# A minibinder at the tryptophan loop of a SOUL heme-binding protein

The most distinctive residue of the site was a tryptophan, set among prolines in a loop of the target, a bacterial SOUL heme-binding protein. A nearby helix and the loop following it made up the rest of the surface facing the 73-residue minibinder. All structures and binding effects described here were inferred by computation, not observed in experiments.

Target sequence: MTERQKFDFVKKIPRSKVEIRRYHPCVIADVLVEAPYSQAASLGFRPLVTYISQNNIAMTAPVLQESTDSRSWIISFVMPEGMTLADLPNPQSSKITLRTLAEQLAAALPFTGITTTSKIQEKESELRLALTNESLTPIGTLRIARFDPPWKPGFLRYNEVILDINP

Starting binder: MDWVDMIKELLEILKKYEKDGSLYERAKRALANPDNKALVYQVLQEAYEFAQENPELGSEEFEEFFRELAKLQ

Predicted structure:
């Protein structure tokens, strides 16, 4: 079974599928990709999977995608729980940056299906509305979390959209 | 069917359709190192991309392979 990014469940927002979570500190590996939305995940996945396979680092879920501007994306792998920067070999690829993330309160909205641009916009609007209704303030950019490979039938793919929030 | 059986099946398909053999050799390494789940996943992703980029090469065999693979959790 593939390890998932660790968090503590805090609560579910009433009458919503949105969950409030406290994500544990972790290390992530990022790749910056300049590409259309539909190509970004595949292009970022290749250097990341090469890095972890060459260094016997366990695969985790999800694979993360977030926008940096209109044409650029960060694709990220989460390193297994408990690994530190000191535990991790320096990437040979200059495309990969390792960085630490502190403990972080966040809101996640799970959904199934193919992550088209229109679906992501719909889910982002749903997530932001739920936060507004609870007087919770999002910070930073939306991230897309994909948990399933492309060969899984689209209607079975599990995804989340996630926003960090203020305490 | 398990991951080992799936990689063995993939090797047979790649023998037929992959000309340069580089993915075949990575699949052999994945078979020899089944605890390296990242390498297994890398090989499966590369095979998926190969099939998408080469729809004229064994499309039915690749489609059936990935349909069966999708049943594994």
């Amino acid at each position: 079974m593939t390890e998932r990014q660790k968090f503590d469940f805090v609560k579910k927002i009433p009458r919503s599928k949105v969950e409030i979570r406290r994500y544990h500190p972790c290390v992530i590996a990022d790749v910056l990709v300049e590409a259309p939305y539909s190509q970004a995940a595949s292009l970022g996945f290749r250097p990341l999977v090469t890095y972890i396979s060459q260094n016997n680092i366990a695969m985790t879920a999800p694979v993360l995608q977030e926008s940096t501007d209109s044409r650029s994306w960060i694709i990220s792998f989460v390193m297994p729980e408990g690994m530190t920067l000191a535990d991790l070999p320096n990437p040979q690829s200059s495309k990969i940056t390792l960085r630490t993330l502190a403990e972080q309160l966040a809101a996640a909205l799970p959904f199934t299906g193919i992550t088209t641009t229109s679906k992501i916009q719909e889910k982002e609007s749903e997530l932001r509305l739920a936060l507004t209704n609870e007087s919770l303030t999002p910070i930073g950019t939306l991230r897309i979390a994909r948990f399933d490979p492309p060969w899984k039938p689209g209607f079975l793919r599990y995804n989340e959209v996630i926003l960090d929030i203020n305490p | 069917m398990d991951w080992v059986d799936m990689i063995k099946e993939l090797l047979e398909i790649l023998k037929k359709y992959e000309k340069d053999g580089s993915l075949y050799e990575r699949a052999k390494r994945a078979l020899a190192n089944p605890d390296n789940k990242a390498l297994v996943y890398q090989v499966l992703q590369e095979a998926y991309e190969f099939a998408q980029e080469n729809p004229e090469l064994g499309s039915e065999e690749f489609e059936e392979f990935f349909r069966e693979l999708a049943k594994l959790q």

In the starting model, the binder surrounded the target's Trp151 with Tyr41, Leu44 and Tyr48 from helix 3, and Phe66 and Leu69 from helix 4. Helix 3 also lay against the target's helix, where the binder's Glu49 and Glu53 formed salt bridges with target Arg46.

Every swap was made in the binder. Each trial was built on the running best and compared with it, beginning with the starting design.

## Helix 3 and the rim of the tryptophan pocket

Trial 1 put histidine in place of Gln42 and glutamine in place of Glu49, and was predicted to impair binding severely. Both positions lay on helix 3. Gln42 had rested against target Val49 and hydrogen-bonded to target Ser53, while Glu49 had paired with target Arg46. The variant could not be placed reliably on the target, so its new contacts were unknown. Losing the negative charge opposite the arginine was a plausible cause, although the two swaps were not separated.

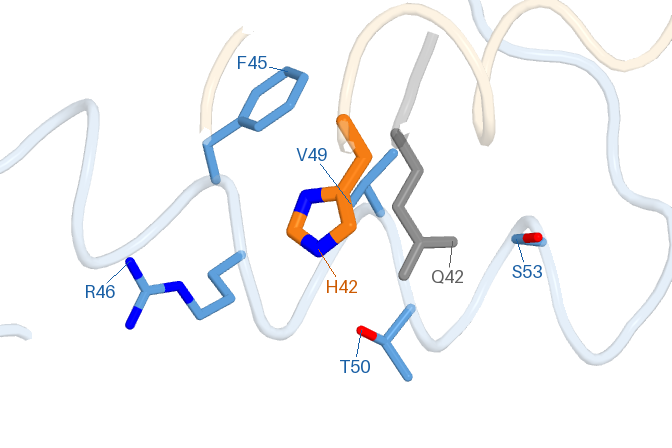
Histidine (orange) in place of the binder's Gln42 (gray), with target residues in blue, including Val49, Thr50 and Ser53. Here and below, any dashes link polar atoms that lie close in one sampled model; the discussion ignores those that don't recur across predictions.

In trial 2, arginine in place of Ala38 was predicted to be strongly deleterious. The alanine's methyl group, early in helix 3, had fitted against the target's Ile52 and Ser53. No dependable bound arrangement emerged with arginine, which suggested that this close approach had little tolerance for a long, charged side chain.

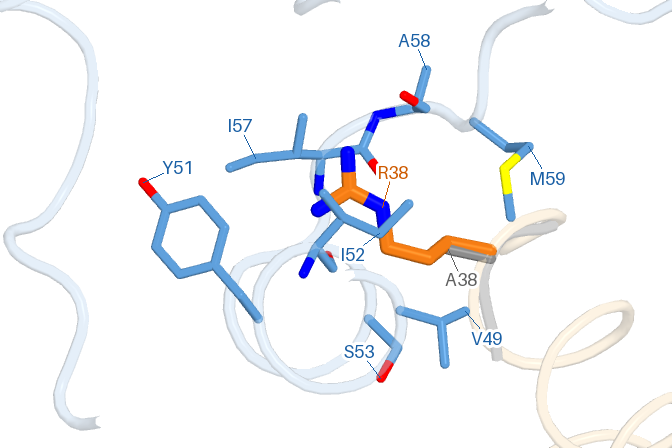
Arginine in place of Ala38, overlaid on the earlier design's pose, near target Ile52, Ser53 and Ile57.

Trial 3, with lysine in place of Gln52, was predicted to impair binding greatly. This helix 3 glutamine had made no lasting contact with the target, yet the variant's position in the complex became uncertain. The contacts did not explain the result.

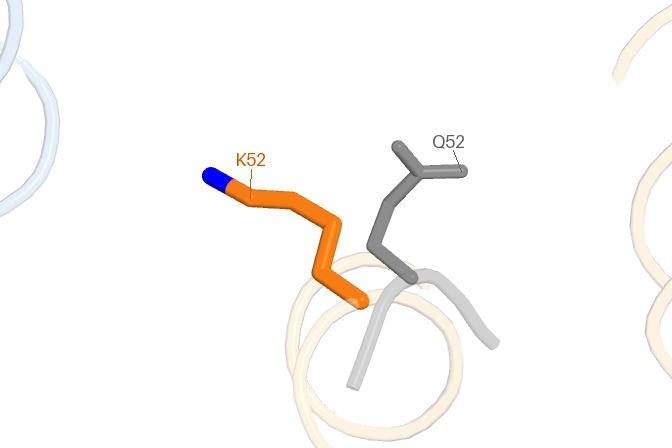
Lysine in place of Gln52, with no target residue near enough to be drawn.

Trial 4 combined tryptophan in place of Leu69 with tyrosine in place of Ala70, a pair predicted to be highly deleterious. On helix 4, Leu69 had leaned on target Trp151, while Ala70 had only grazed that residue and the target's Lys152 and Pro153. The variant yielded no trustworthy complex. Two bulky aromatic groups may have crowded the target's loop, but either could have been responsible.

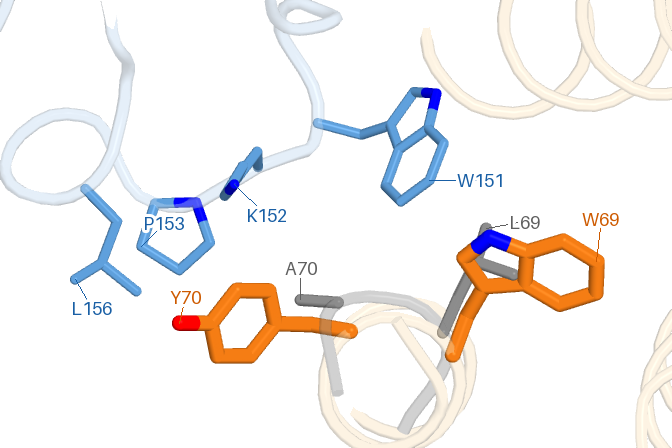
Tryptophan in place of Leu69 and tyrosine in place of Ala70, beside target Trp151, Lys152 and Pro153.

Leucine in place of Glu49, in trial 5, was predicted to impair binding sharply. Leucine could not reproduce the glutamate's salt bridge with target Arg46, and the modelled binder no longer settled convincingly on the site. Because this swap came alone, it gave more direct support to the idea that the carboxylate mattered.

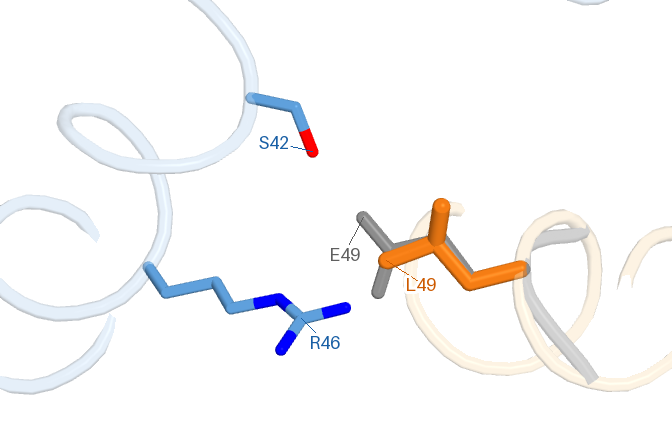
Leucine in place of Glu49, superimposed on the earlier design's pose, with target Ser42 and Arg46.

Trial 6 introduced methionine in place of Tyr41 and isoleucine in place of Tyr48, and was predicted to be strongly deleterious. Tyr41 had reached across the target's Phe45, Met59, Pro149 and Trp151. Tyr48 had lain against target Pro150 and Trp151 and hydrogen-bonded to that proline's backbone. No reliable placement showed what the replacements did. Isoleucine offered neither the ring nor the hydroxyl of Tyr48, a possible reason that this pair could not establish.

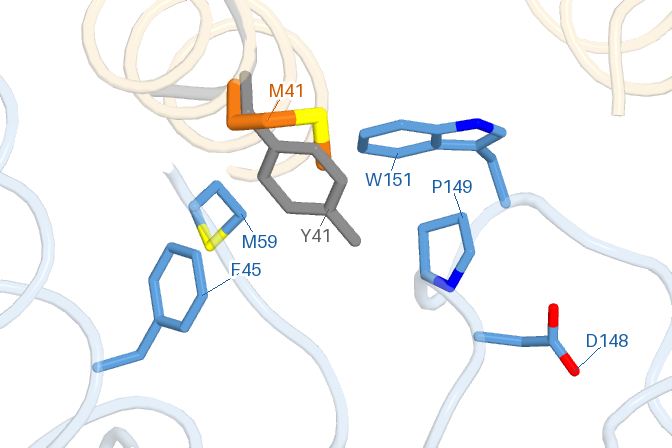
Methionine in place of Tyr41, overlaid on the earlier design's pose, among target Phe45, Met59, Pro149 and Trp151.

## Around the target's Phe45 and Pro150

For trial 7, threonine in place of Gln42 and tryptophan in place of Gln45 were together predicted to be neutral. Threonine still touched target Val49 and Ser53, but without the hydrogen bond. Tryptophan, midway along helix 3, kept the glutamine's contacts with target Phe45 and Pro150 and also reached target Trp151. Meanwhile, the binder's Tyr48 lost its hydrogen bond to the target's backbone. Added nonpolar contact may have offset the lost polar bonds. The starting design remained the running best.

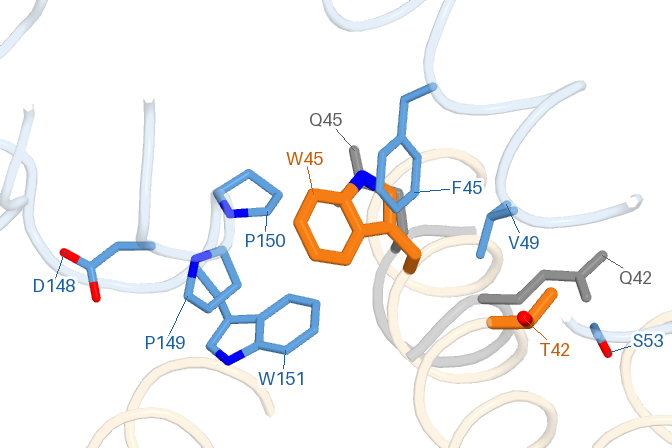
Threonine in place of Gln42 and tryptophan in place of Gln45, facing target Phe45, Val49, Ser53, Pro150 and Trp151.

Trial 8 put tyrosine in place of Trp3 and phenylalanine in place of Gln45, and was predicted to improve binding greatly. Neither residue at position 3, on helix 1, touched the target consistently. The new phenylalanine retained the contacts with the target's own Phe45 and Pro150 and added target Ser42. A nonpolar ring plausibly suited this aromatic and proline surface better than an amide, though a contribution from Tyr3 could not be excluded. Both swaps were carried forward in the new running best.

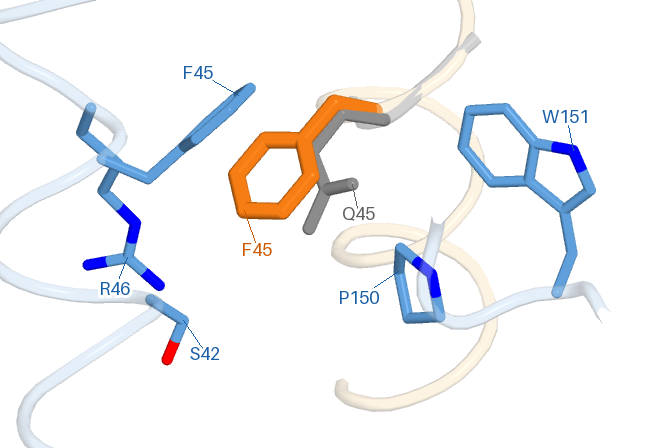
Phenylalanine in place of Gln45, with target Ser42, Phe45 and Pro150.

In trial 9, lysine in place of Gln52 was tried on this new background and was predicted to be neutral, so it was not kept. Neither side chain engaged the target steadily. The contrast with trial 3 showed that a swap's predicted effect could depend on the surrounding sequence, perhaps because the revised interface was less easily disturbed.

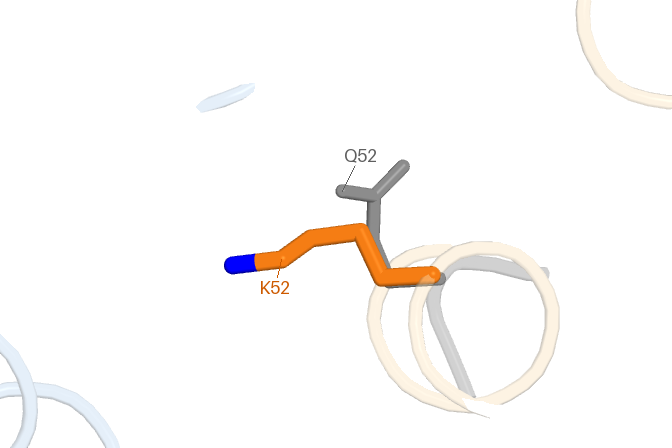
Lysine in place of Gln52, with no target residue within drawing range.

## The Asn36 loop and the patch around target Met59

Trial 10 paired isoleucine in place of Asn36 with glycine in place of Leu69, and was predicted to impair binding severely. Asn36, in the loop before helix 3, had hydrogen-bonded to the backbone of target Ser53, and Leu69 had helped cover target Trp151. The variant's binding arrangement was unresolved. Either swap could have contributed, since an isoleucine side chain cannot form hydrogen bonds, while glycine removes nonpolar surface and tends to loosen a helix.

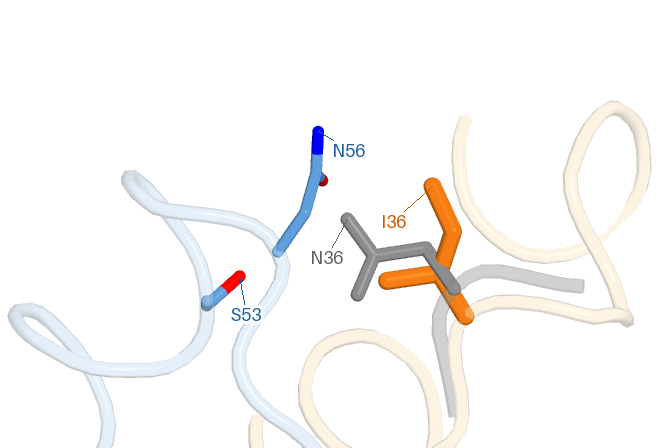
Isoleucine in place of Asn36, near target Ser53 and Asn56.

Isoleucine in place of Tyr41 and tyrosine in place of Glu53, in trial 11, were predicted to leave binding about the same. Of the old tyrosine's partners, isoleucine kept only target Met59. Further along helix 3, Tyr53 gave up the salt bridge to target Arg46 and found no steady substitute. Neither the ring at 41 nor the charge at 53 therefore appeared essential. The swaps were not retained.

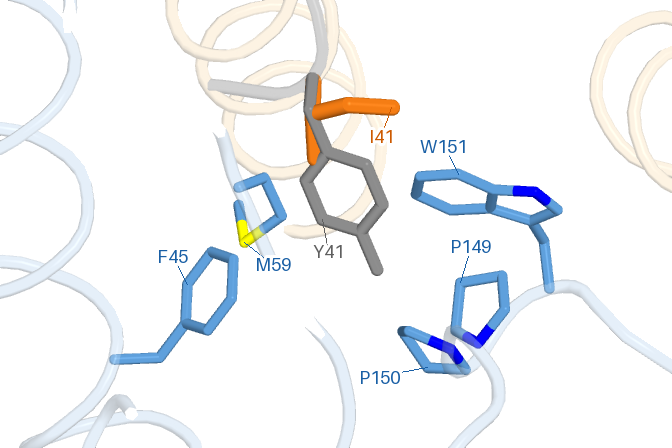
Isoleucine in place of Tyr41, with target Phe45, Met59, Pro149 and Trp151.

Trial 12 placed leucine alone in place of Tyr41 and was predicted to be neutral. Leucine maintained contact with target Phe45, Met59 and Trp151 but not Pro149. An aliphatic side chain seemed sufficient for this hydrophobic patch, and the running best kept its tyrosine.

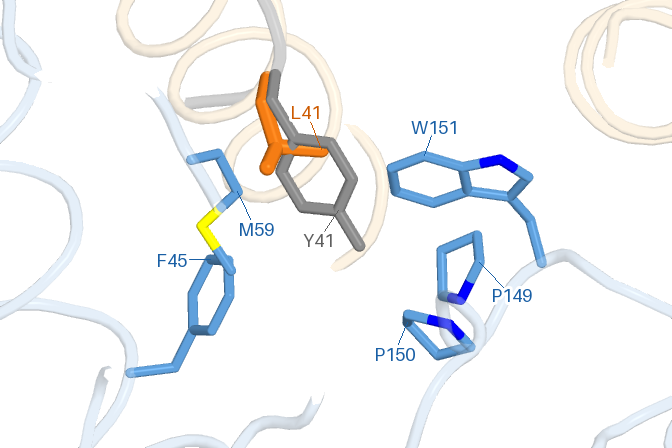
Leucine in place of Tyr41, beside target Phe45, Met59 and Trp151.

## The face of helix 3 and its helix 4 neighbours

In trial 13, isoleucine in place of Leu39 with tyrosine in place of the binder's Phe45 was predicted to be highly deleterious. Position 39 touched target Ser53 before and after. Tyr45 stayed against target Phe45 and Pro150 but lost target Ser42, while the binder's terminal Gln73 gained contact with target Pro149. These modest shifts hardly explained so large an effect. The added hydroxyl may have been awkward to bury, or the beta-branched isoleucine may have suited helix 3 less well.

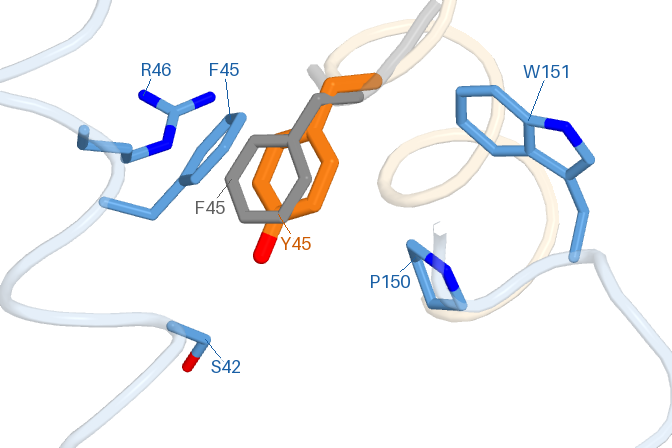
Tyrosine in place of the binder's Phe45, facing target Ser42, Phe45 and Pro150.

Trial 14 brought asparagine in place of Glu49 and phenylalanine in place of Leu69, and was predicted to impair binding greatly. The shorter, uncharged asparagine lost the salt bridge and only brushed target Ser42 and Arg46. Phe69 still met target Trp151, but the binder's Ala70 no longer did, and the binder's Phe45 parted from target Pro150. The outcome agreed with the earlier replacements of Glu49, although the larger residue at 69 could also have shifted the fit.

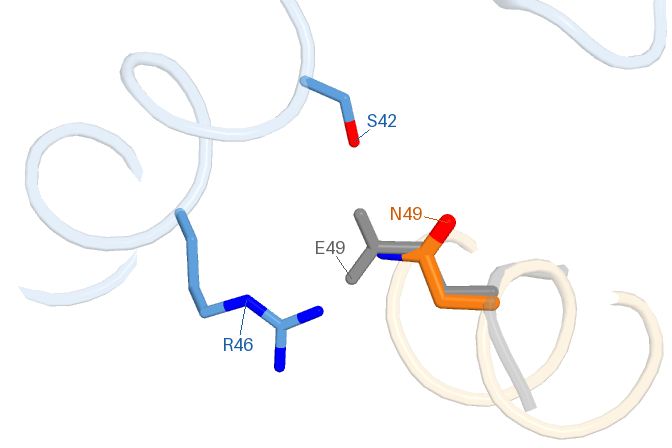
Asparagine in place of Glu49, with target Ser42 and Arg46.

Glutamine in place of Ala38 and histidine in place of the binder's Phe45, in trial 15, were predicted to be strongly deleterious. Gln38 kept the contacts with target Ile52 and Ser53 and reached target Ile57, hydrogen-bonding to its backbone. His45 held target Phe45 and Pro150 and exchanged target Ser42 for Trp151. Elsewhere, the binder's Asn36 lost its bond to target Ser53, and its Tyr41 left target Pro149. The longer residue at 38 may have made new contacts at its neighbours' expense, or histidine may have been too polar for its surroundings.

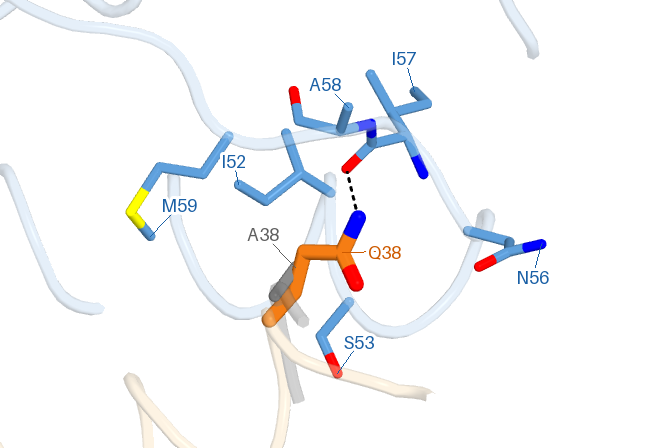
Glutamine in place of Ala38, near target Ile52, Ser53 and Ile57.

Trial 16, with aspartate in place of Tyr41 and methionine in place of Phe66, was predicted to impair binding sharply. Asp41 retained only target Met59, and Met66 on helix 4 lost the phenylalanine's contact with target Trp151. The binder's Ala70 also left that tryptophan, while its Phe45 came into contact with it. Isoleucine at 41 had been tolerated with equally sparse contacts, so the likelier causes were a charge in a hydrophobic patch, the loss of the Phe66 ring, or both.

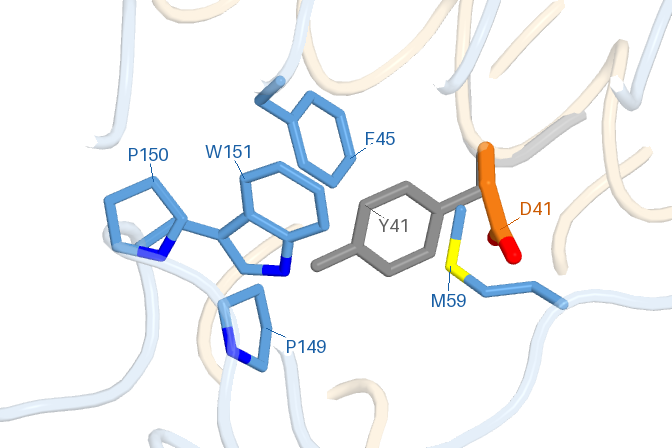
Aspartate in place of Tyr41, among target Phe45, Met59 and Trp151.

## The margins: binder loops and helix 1

In trial 17, glutamate in place of Asn36 was predicted to be deleterious. The hydrogen bond to the backbone of target Ser53 disappeared, leaving only a glancing contact with target Asn56. Asparagine can donate a hydrogen bond to a backbone carbonyl and a carboxylate cannot, which probably accounted for the difference. The running best was still the design from trial 8.

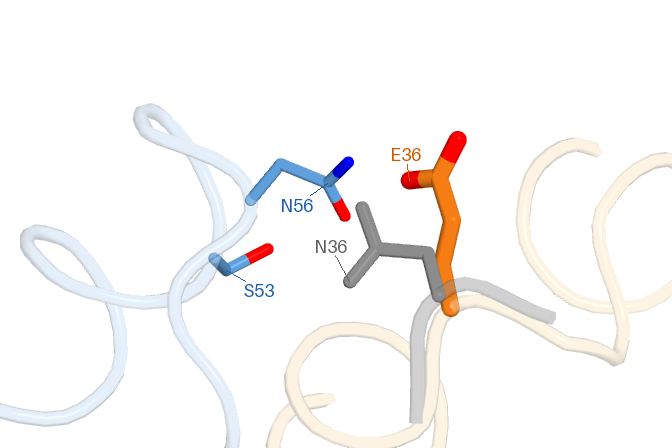
Glutamate in place of Asn36, beside target Ser53 and Asn56.

Trial 18 put proline in place of Glu12 and was predicted to improve binding. Neither residue had a steady contact with the target, but Tyr3, on the same binder helix, now rested against target Trp151. Proline often bends or breaks a helix, and it may have reshaped helix 1 enough to bring the tyrosine in. The swap joined the running best.

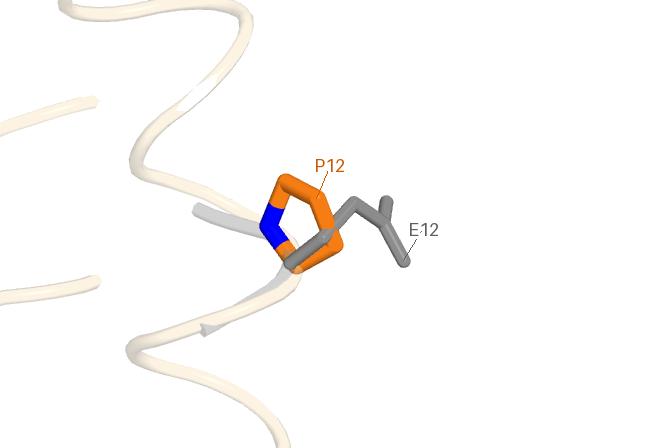
Proline in place of Glu12, with no target residue close enough to show.

Glycine in place of Glu56, in trial 19, was predicted to be neutral. This loop position had no persistent target contact in either form. The binder's Ala70 slipped away from target Trp151 at no evident cost, and the swap was not carried forward.

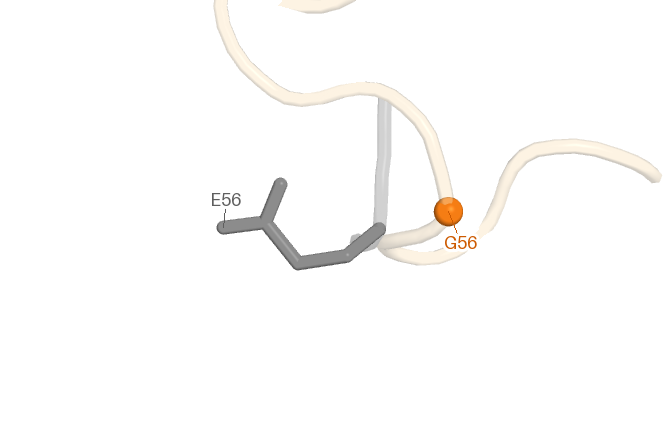
Glycine in place of Glu56, with no target residue near enough to appear.

## The whole interface

The best design overall came from trial 18. It carried tyrosine in place of Trp3, proline in place of Glu12 and phenylalanine in place of Gln45, which together were predicted to improve binding greatly over the start. Its interface was modelled with confidence.

Final binder: MDYVDMIKELLPILKKYEKDGSLYERAKRALANPDNKALVYQVLFEAYEFAQENPELGSEEFEEFFRELAKLQ

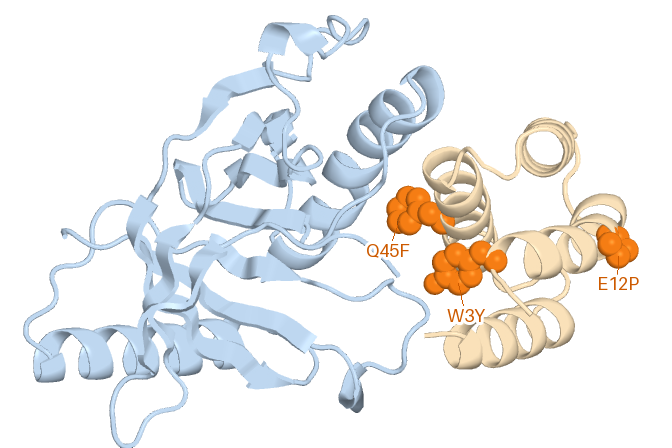
The final complex, with the target in pale blue, the binder in pale orange and the side chains that differ from the start as orange spheres.

The predictions favored a binder that enclosed target Trp151 in aromatic and aliphatic side chains: Tyr3, Tyr41, Leu44, Tyr48, Phe66, Leu69 and Ala70. Position 41 accepted leucine or isoleucine, so hydrophobic character seemed to matter more there than a ring. Replacements at 48, 66, 69 and 70 fared poorly, though always alongside another swap. At binder position 45, the favored design had phenylalanine, whereas pairs containing tryptophan, tyrosine or histidine brought no gain or a large loss.

Along the target's helix, the predictions favored a small residue at binder position 38, a hydrogen-bond donor such as asparagine at 36, and glutamate at 49 opposite target Arg46. The salt bridge from the binder's Glu53 appeared more dispensable. They argued against long side chains at 38, acidic ones at 36 and probably 41, and removing the negative charge at 49.